The target is the ribonuclease VapC from Halobacteria: MSDEYVFDTEAIIAYLYKEPGHEVVADLLDQVFSGETDGVLTETNASEVFYLVARFEGVDDAPTDASLREADRDIRALERQGLELEAADWRLAAEVKADGSISLADAYAVALAHERDATLVAGADDDFDELPIEVDLDRFRNHGV

The starting binder is a 63-residue helical miniprotein: GPEEEEKNELILRRFRMYLFTKLDKPPEKLKRESYDYVETYPSLYTPKAIEKMKELIEEFARR

Modelled complex:
């Protein structure tokens, strides 16, 4: 049985923009794309990736028709290759968000990872240090070389 | 040289997106995490790129 991974927004952005640590995320996504493992992005995190790309590639941090299409292409390409888009339990995500300082989108990623008994692929943010529920965590930027 | 300038521009573009993902955080947390990011991967950057990255951190923290 292969592992299952939930990717947070930062992991997907690092992959798309080749930020430090992207090689770790790329390897995991290659396993997802080959069908070796299952990989999931919450709809909330997908929305966050979308609007960050659309704003960043827009004009004066505002989306344009072109940047919206680019963001859509990025998400659809991941989905077409096998990354699942799923809703997390909003109530569990709300409890996680209320308990700590992580972003709302990261609270959704935590909730889904917990629900699916999956490994959450996230950045090196210390917001994940004291979660109110159990999640296996792969901090893709802590893979020293 | 032009090759080094090209590398620095790519580094800064990637770093700008990283900072963009941090804009919803309180400024002090954005700064701490972003300085940690630069310090974690120092061998990937030239001294000139590091200088500009630090300037960007301060700029984004003021937004």
């Amino acid at each position: 049985m292969s592992d299952e991974y939930v990717f947070d927004t930062e992991a997907i952005i690092a992959y798309l923009y080749k930020e430090p640590g992207h090689e770790v995320v790329a390897d995991l996504l290659d396993q997802v794309f080959s069908g070796e493992t299952d990989g999931v992005l919450t709809e909330t995190n997908a929305s966050e990736v979308f609007y960050l790309v659309a704003r960043f590639e827009g004009v004066d941090d505002a989306p344009t028709d072109a940047s919206l299409r680019e963001a859509d292409r990025d998400i659809r390409a991941l989905e077409r290759q096998g990354l699942e888009l799923e809703a997390a339990d909003w109530r569990l995500a709300a409890e996680v968000k209320a308990d700590g300082s992580i972003s709302l989108a990261d609270a959704y990623a935590v909730a889904l990872a917990h629900e699916r008994d999956a490994t959450l692929v996230a950045g090196a943010d210390d917001d994940f240090d004291e979660l109110p529920i159990e999640v296996d965590l792969d901090r893709f930027r802590n893979h020293g070389v | 040289g032009p090759e080094e300038e090209e590398k620095n521009e790519l580094i800064l573009r990637r770093f700008r997106m990283y900072l963009f993902t941090k804009l919803d955080k309180p400024p002090e947390k954005l700064k701490r995490e972003s300085y940690d990011y630069v310090e974690t991967y120092p061998s990937l950057y030239t001294p000139k790129a590091i200088e500009k990255m630090k300037e960007l951190i301060e700029e984004f923290a003021r937004r």

The site on VapC is a hydrophobic patch formed by Ile13, Tyr17, Leu52, Val53 and Phe56, bordered by charged residues such as Lys18, Glu57, Asp61 and Asp125. The binder lays its first helix across the patch, while its second helix reaches target loops at Pro20 and Arg141. All structures and outcomes here are computed, with none measured in a laboratory. Each design makes several swaps in the baseline, the best binder so far.

## Design 1: Arg13 and Phe20

With valine in place of Arg13 and isoleucine in place of Phe20, the binder ranks far lower than the starting baseline. Arg13 normally pairs with the target's Glu57 and leans on its Phe56, while Phe20 lies against target Arg55, Phe56 and Asp61. The variant cannot be placed reliably, perhaps because two shorter, branched side chains supply neither the charge nor the broad ring.

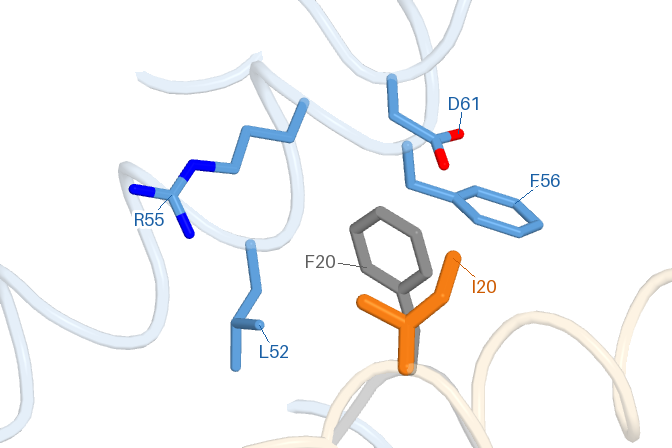
Isoleucine in place of Phe20, laid onto the earlier pose, with the old side chain gray, the new one orange, and target Leu52, Arg55, Phe56 and Asp61 blue. Each close-up shows one of several predicted models, with close polar atoms joined by dashes; a bond that most other predictions lack is treated as absent in the text.

## Design 2: Phe20 and Lys25

Isoleucine in place of Phe20, now with arginine in place of Lys25, ranks lower. The docking is again uncertain, although Arg13 is intact and arginine preserves the charge that Lys25 offers to target Asp125 and Asp127. Suspicion therefore falls on the missing ring, though neither swap is tested alone.

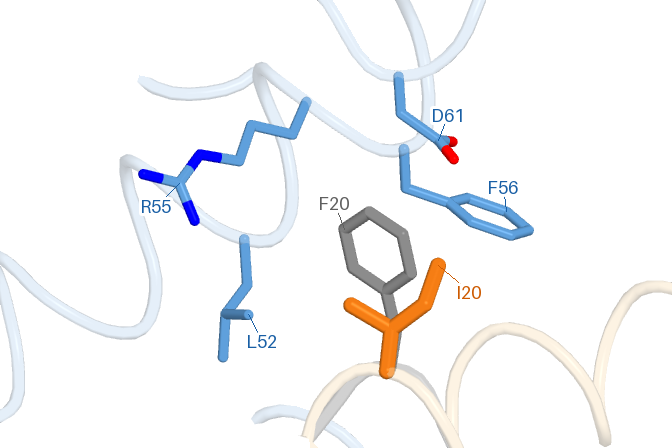
Isoleucine in place of Phe20, beside target Leu52, Arg55, Phe56 and Asp61.

## Design 3: Leu10, Arg14 and Glu33

This design has glutamate in place of Leu10, glycine in place of Arg14 and leucine in place of Glu33. It ranks higher, and all three swaps enter the baseline.

Where leucine had no lasting contact, the binder's Glu10 forms a salt bridge with target Lys18. Glycine gives up Arg14's hydrogen bond to the backbone of target Tyr17, but also removes a positive charge from beside that lysine. Leu33 removes a negative charge near target Asp125 and Asp126. Better charge matching could explain the gain, with each swap's share unknown.

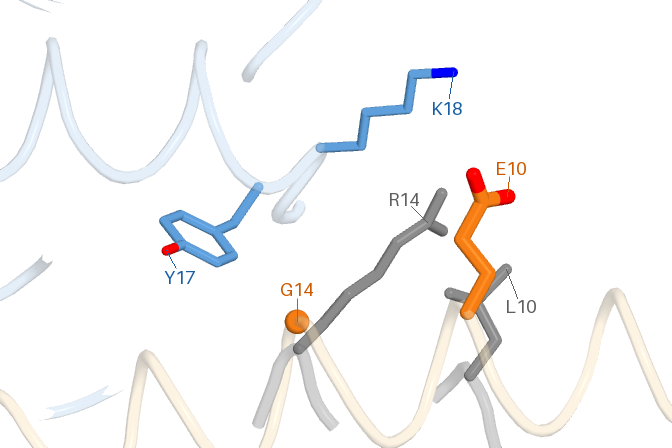
Glycine in place of Arg14 and glutamate in place of Leu10, near target Tyr17 and Lys18.

## Design 4: Met17, Lys22 and Lys25

Alanine in place of Met17, arginine in place of Lys22 and aspartate in place of Lys25 together rank lower. Met17 reaches from the first helix across the hydrophobic patch, whereas alanine touches only target Tyr17 and Phe56. Asp25 loses the salt bridge to target Asp125. Arg22 picks up that partner and keeps the link to target Glu10, apparently without making up for the losses.

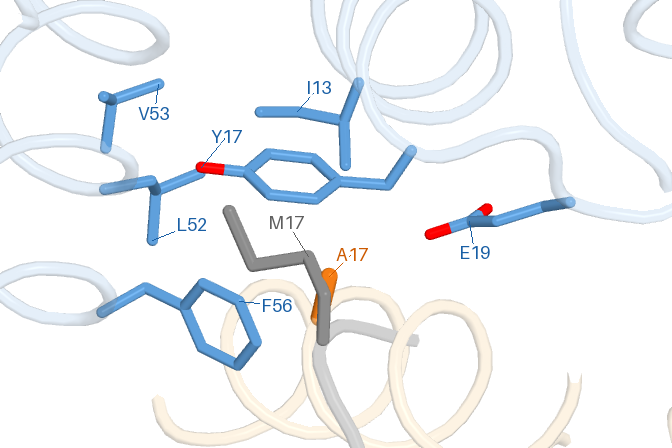
Alanine in place of Met17, facing target Ile13, Tyr17, Leu52, Val53 and Phe56.

## Design 5: Arg16, Lys29 and Tyr41

The swaps are tyrosine in place of Arg16, glutamate in place of Lys29 and isoleucine in place of Tyr41. The design ranks far lower, with no dependable placement. In the baseline, Arg16 rests on target Phe56, Lys29 pairs with target Asp125 and Asp127, and Tyr41 meets target Pro20, Val145 and the backbone of Arg141. Pointing an acid at acids and losing tyrosine's reach are both plausible costs.

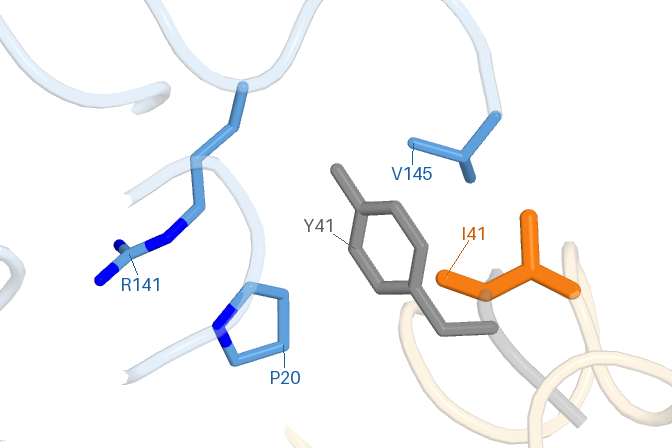
Isoleucine in place of Tyr41, overlaid on the earlier pose near target Pro20, Arg141 and Val145.

## Design 6: Arg13, Phe20 and Arg32

With asparagine in place of Arg13, aspartate in place of Phe20 and histidine in place of Arg32, the binder ranks far lower. Its position on the target is unresolved. The swaps remove the arginines that pair with target Glu57 and Asp126, and would set a carboxylate beside target Leu52 and Asp61, probably poor company for it.

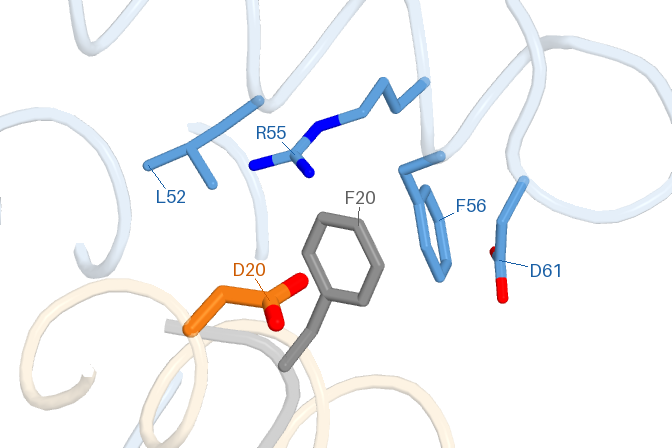
Aspartate in place of Phe20, with target Leu52, Arg55, Phe56 and Asp61.

## Design 7: Arg13, Tyr18 and Lys25

Next come valine in place of Arg13, histidine in place of Tyr18 and tyrosine in place of Lys25, and the result ranks far lower. Val13 only grazes target Tyr17 and Phe56 and cannot pair with Glu57. His18 loses tyrosine's contact with target Arg141 and the backbone hydrogen bond to target Glu19. Tyr25 merely brushes target Asp125, and binder Lys22 loses its salt bridge to target Glu10. The interface seems to loosen all along the first helix.

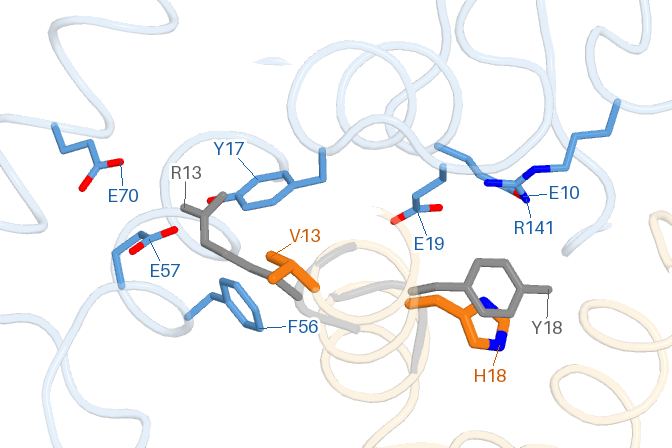
Valine in place of Arg13 and histidine in place of Tyr18, among target Tyr17, Glu19, Phe56, Glu57 and Arg141.

## Design 8: Met17, Lys25 and Arg32

A binder with arginine in place of Met17, threonine in place of Lys25 and leucine in place of Arg32 ranks far lower. No trustworthy arrangement emerges. Arginine would bring a charge into the hydrophobic patch that methionine covers, while the other swaps remove salt-bridge partners of target Asp125 and Asp126.

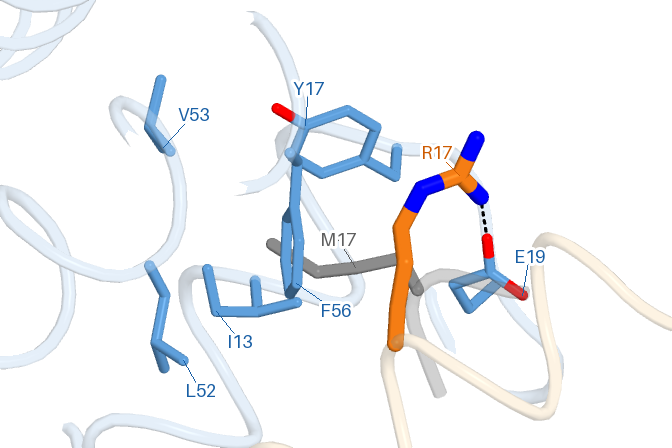
Arginine in place of Met17, by target Ile13, Tyr17, Leu52, Val53 and Phe56.

## Design 9: Arg13, Phe20 and Lys25

Here the binder has lysine in place of Arg13, leucine in place of Phe20 and methionine in place of Lys25. It ranks far lower, and its docking is unclear. Lysine keeps the charge and leucine stays hydrophobic, so the flat shapes of arginine and phenylalanine may matter against target Phe56. Losing Lys25's pairing with target Asp125 could also contribute.

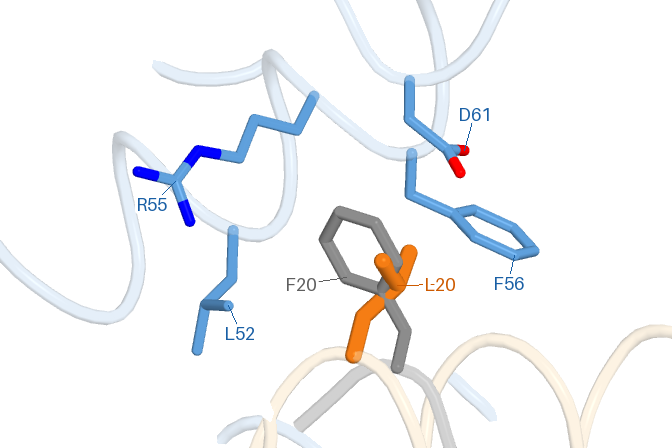
Leucine in place of Phe20, next to target Leu52, Arg55, Phe56 and Asp61.

## Design 10: Arg13, Met17 and Lys29

Combining lysine in place of Arg13, arginine in place of Met17 and arginine in place of Lys29 gives a design that ranks lower. Despite its charge, Lys13 fails to hold target Glu57. Arg17 finds a salt bridge with target Glu19 and still touches Tyr17 and Phe56, but leaves Ile13, Leu52 and Val53 of the patch. Arg29 stays paired with the target's acidic loop. New salt bridges do not seem to repay the lost packing.

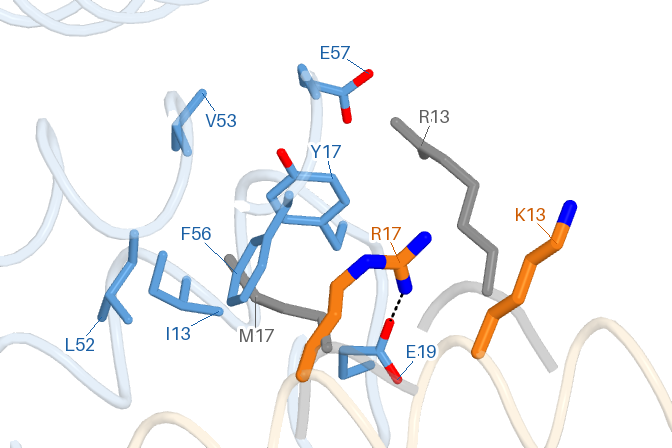
Arginine in place of Met17 and lysine in place of Arg13, with target Ile13, Tyr17, Glu19, Phe56 and Glu57.

## Design 11: Glu9 and Pro42

With alanine in place of both Glu9 and Pro42, the design ranks higher and becomes the baseline. Neither position holds a contact with the target before or after. Nearby, binder Thr40 now meets target Asn142, and Tyr41 shifts its hydrogen bond from the backbone of target Arg141 to that of Asn142. Alanine favors helices and proline constrains the backbone, so the benefit may come indirectly through the binder's own shape.

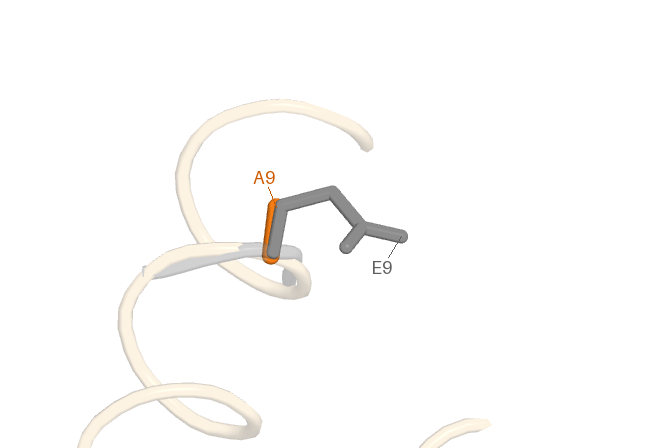
Alanine in place of Glu9, with no target residue close enough to draw.

## Design 12: Tyr18, Phe20 and Leu44

Leucine in place of both Tyr18 and Phe20, plus phenylalanine in place of Leu44, ranks far lower. The complex is too uncertain to read new contacts from. Leu44 has no stable partner in this baseline, so the likelier cause is the loss of the rings that lie on target Arg141 and Phe56, though added bulk at position 44 could also interfere.

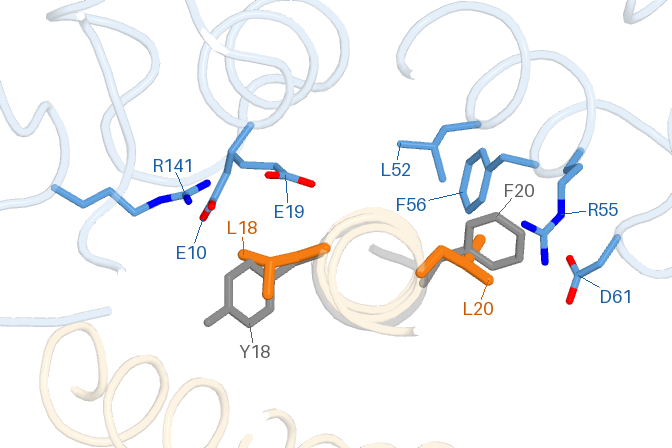
Leucine in place of Phe20 and of Tyr18, near target Glu19, Leu52, Phe56 and Arg141.

## Design 13: Arg13, Met17, Phe20 and Tyr37

This binder carries isoleucine in place of Arg13, valine in place of Met17, tyrosine in place of Phe20 and tryptophan in place of Tyr37. It ranks far lower and finds no convincing position. Successive turns of the first helix around target Phe56 change at once, along with a ring resting on target Pro20 and Arg141. Isoleucine and valine probably lack the reach of the residues they replace.

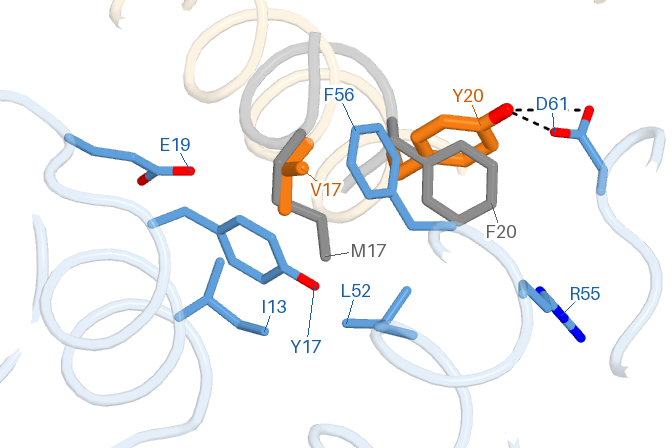
Valine in place of Met17 and tyrosine in place of Phe20, beside target Ile13, Tyr17, Leu52, Phe56 and Asp61.

## Design 14: Phe20, Lys29, Tyr37 and Tyr41

Tryptophan in place of Phe20 comes with methionine in place of Lys29, asparagine in place of Tyr37 and histidine in place of Tyr41. The combination ranks far lower.

Trp20 keeps phenylalanine's contacts and adds a hydrogen bond to target Asp61. The visible losses are in the second helix: Met29 drops the salt bridge to target Asp127, and Asn37 and His41 retain only target Pro20, letting go of the loop at Arg141 and Asn142. This suggests that covering the hydrophobic patch is not enough.

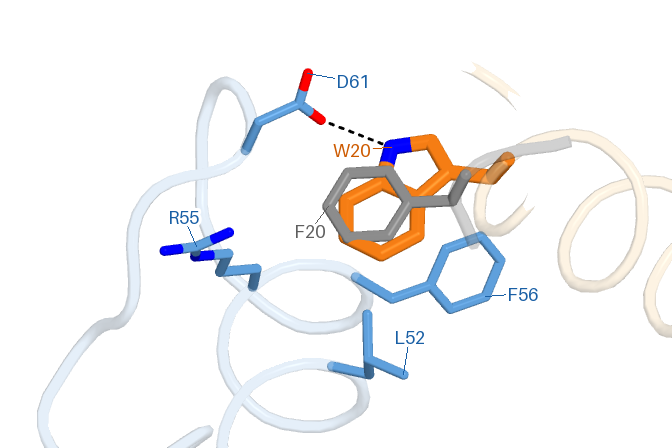
Tryptophan in place of Phe20, with target Leu52, Arg55, Phe56 and Asp61.

## Design 15: Glu10, Arg13, Tyr18 and Thr40

Given tyrosine in place of Glu10, isoleucine in place of Arg13, tryptophan in place of Tyr18 and leucine in place of Thr40, the binder ranks far lower. Its placement is unreliable. In the baseline, its Glu10 only skims target Lys18, and Thr40 touches target Asn142. Losing Arg13's salt bridge and putting a larger ring by target Arg141 are possible causes that cannot be separated.

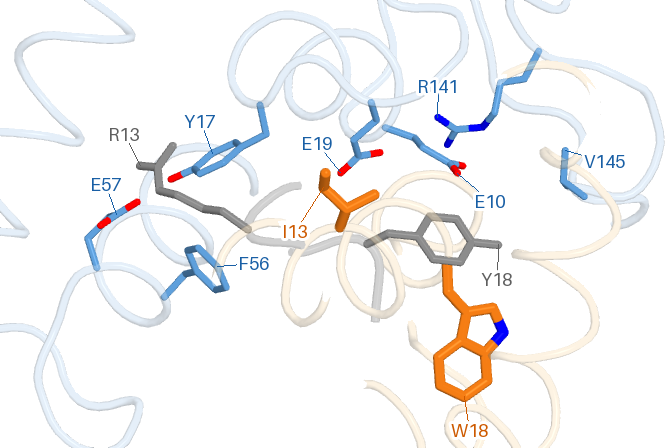
Isoleucine in place of Arg13 and tryptophan in place of Tyr18, set on the earlier pose with target Tyr17, Glu19, Phe56, Glu57 and Arg141.

## Design 16: Glu6, Ser34, Tyr45 and Glu51

Alanine goes in place of Glu6, Ser34 and Glu51, and phenylalanine in place of Tyr45. This design ranks higher and takes over as the baseline. The alanines sit in helices and, like their predecessors, do not engage the target, while either ring at position 45 just brushes target Pro20. Binder Glu10 regains its salt bridge with target Lys18. Contacts at the swapped positions do not explain the gain, though steadier helices might.

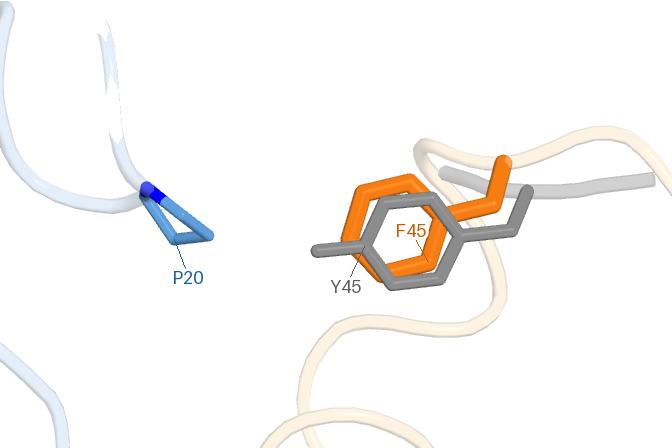
Phenylalanine in place of Tyr45, near target Pro20.

## Design 17: Phe20 and Asp36

With aspartate in place of Phe20 and serine in place of Asp36, the design ranks far lower. The ring's packing against target Leu52, Arg55 and Phe56 disappears, and a negative charge now sits near target Asp61. Ser36 gains a hydrogen bond to the backbone of target Gly144, which appears small compensation.

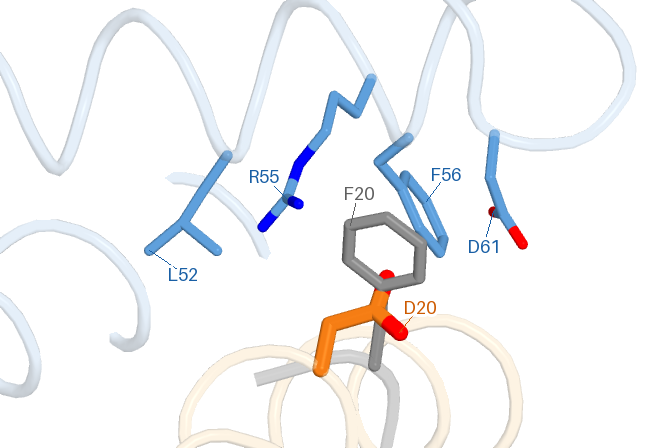
Aspartate in place of Phe20, facing target Leu52, Arg55, Phe56 and Asp61.

## Design 18: Gly14, Phe20, Glu28 and Thr40

Arginine in place of Gly14, leucine in place of Phe20, aspartate in place of Glu28 and arginine in place of Thr40 together rank far lower. Arg14 hydrogen-bonds to the backbone of target Lys18 and Arg40 to target Asn142, while position 28 stays out of contact. But Leu20 keeps only target Phe56, Met17 loses target Val53, and binder Glu10 loses its salt bridge. Thinner packing plausibly outweighs the added hydrogen bonds.

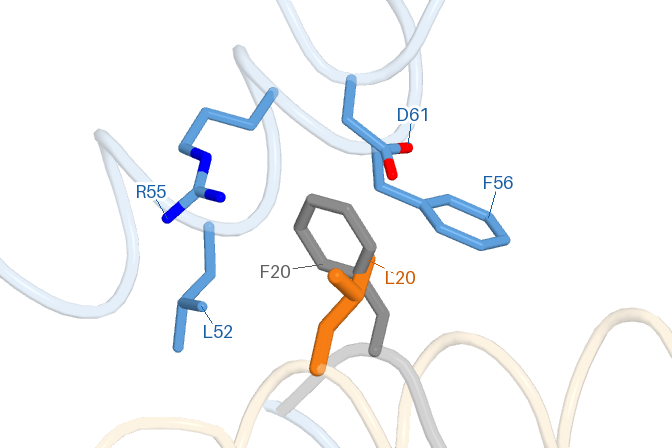
Leucine in place of Phe20, by target Leu52, Arg55, Phe56 and Asp61.

## Design 19: Glu10 and Lys25

Putting tyrosine in place of the binder's Glu10 and aspartate in place of Lys25 yields a design that ranks lower. Tyr10 loses both the packing and the salt bridge with target Lys18. Lys25 hardly reaches target Asp125 in this baseline, so position 10 shows the clearer loss, although an aspartate near the target's acidic loop may also be unfavorable.

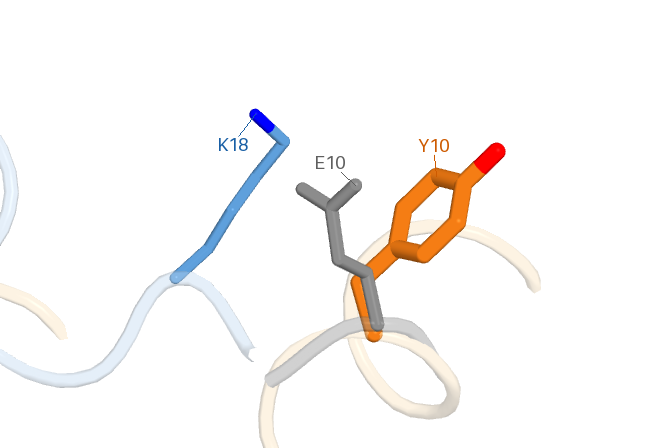
Tyrosine in place of the binder's Glu10, with target Lys18.

## What VapC asks of a binder

The best overall is design 16, which carries the swaps from designs 3 and 11 along with its own. It ranks far higher than the start, and its interface is predicted with confidence.

Its sequence is: GPEEEAKNAEILRGFRMYLFTKLDKPPEKLKRLAYDYVETYASLFTPKAIAKMKELIEEFARR

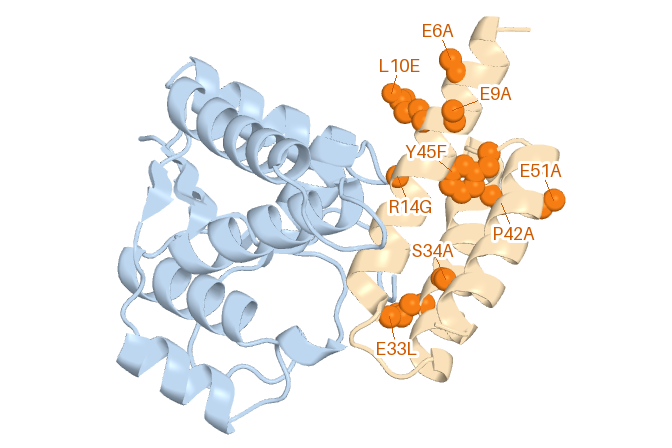
The final complex, with the target pale blue, the binder pale orange and side chains that differ from the start as orange spheres.

Because the swaps always come in groups, lessons about single positions are inferences. The predictions favor a first helix with a long, flexible hydrophobe, Met17, spanning the target's patch, and an aromatic ring, Phe20, against target Leu52, Arg55 and Phe56. Flanking them, Arg13 pairs with target Glu57 and Tyr18 lies on target Glu19 and Arg141. On the second helix, the rings of Tyr37 and Tyr41 cover target Pro20, with Tyr41 also hydrogen-bonding to the backbone of target Asn142.

At the rim, the predictions favor complementary charge: an acid at binder position 10 for target Lys18, and bases at 22 and 63 for target Glu10 and Asp61. They also favor designs with glycine at 14 and alanine at several helical positions outside the interface. They disfavor shrinking or charging positions 17 and 20, replacing Arg13 or the interface tyrosines, and pointing acids toward target Asp61 or the loop from Asp125 to Asp127. Every gain in predicted binding leaves the central side chains intact and adjusts the residues around them.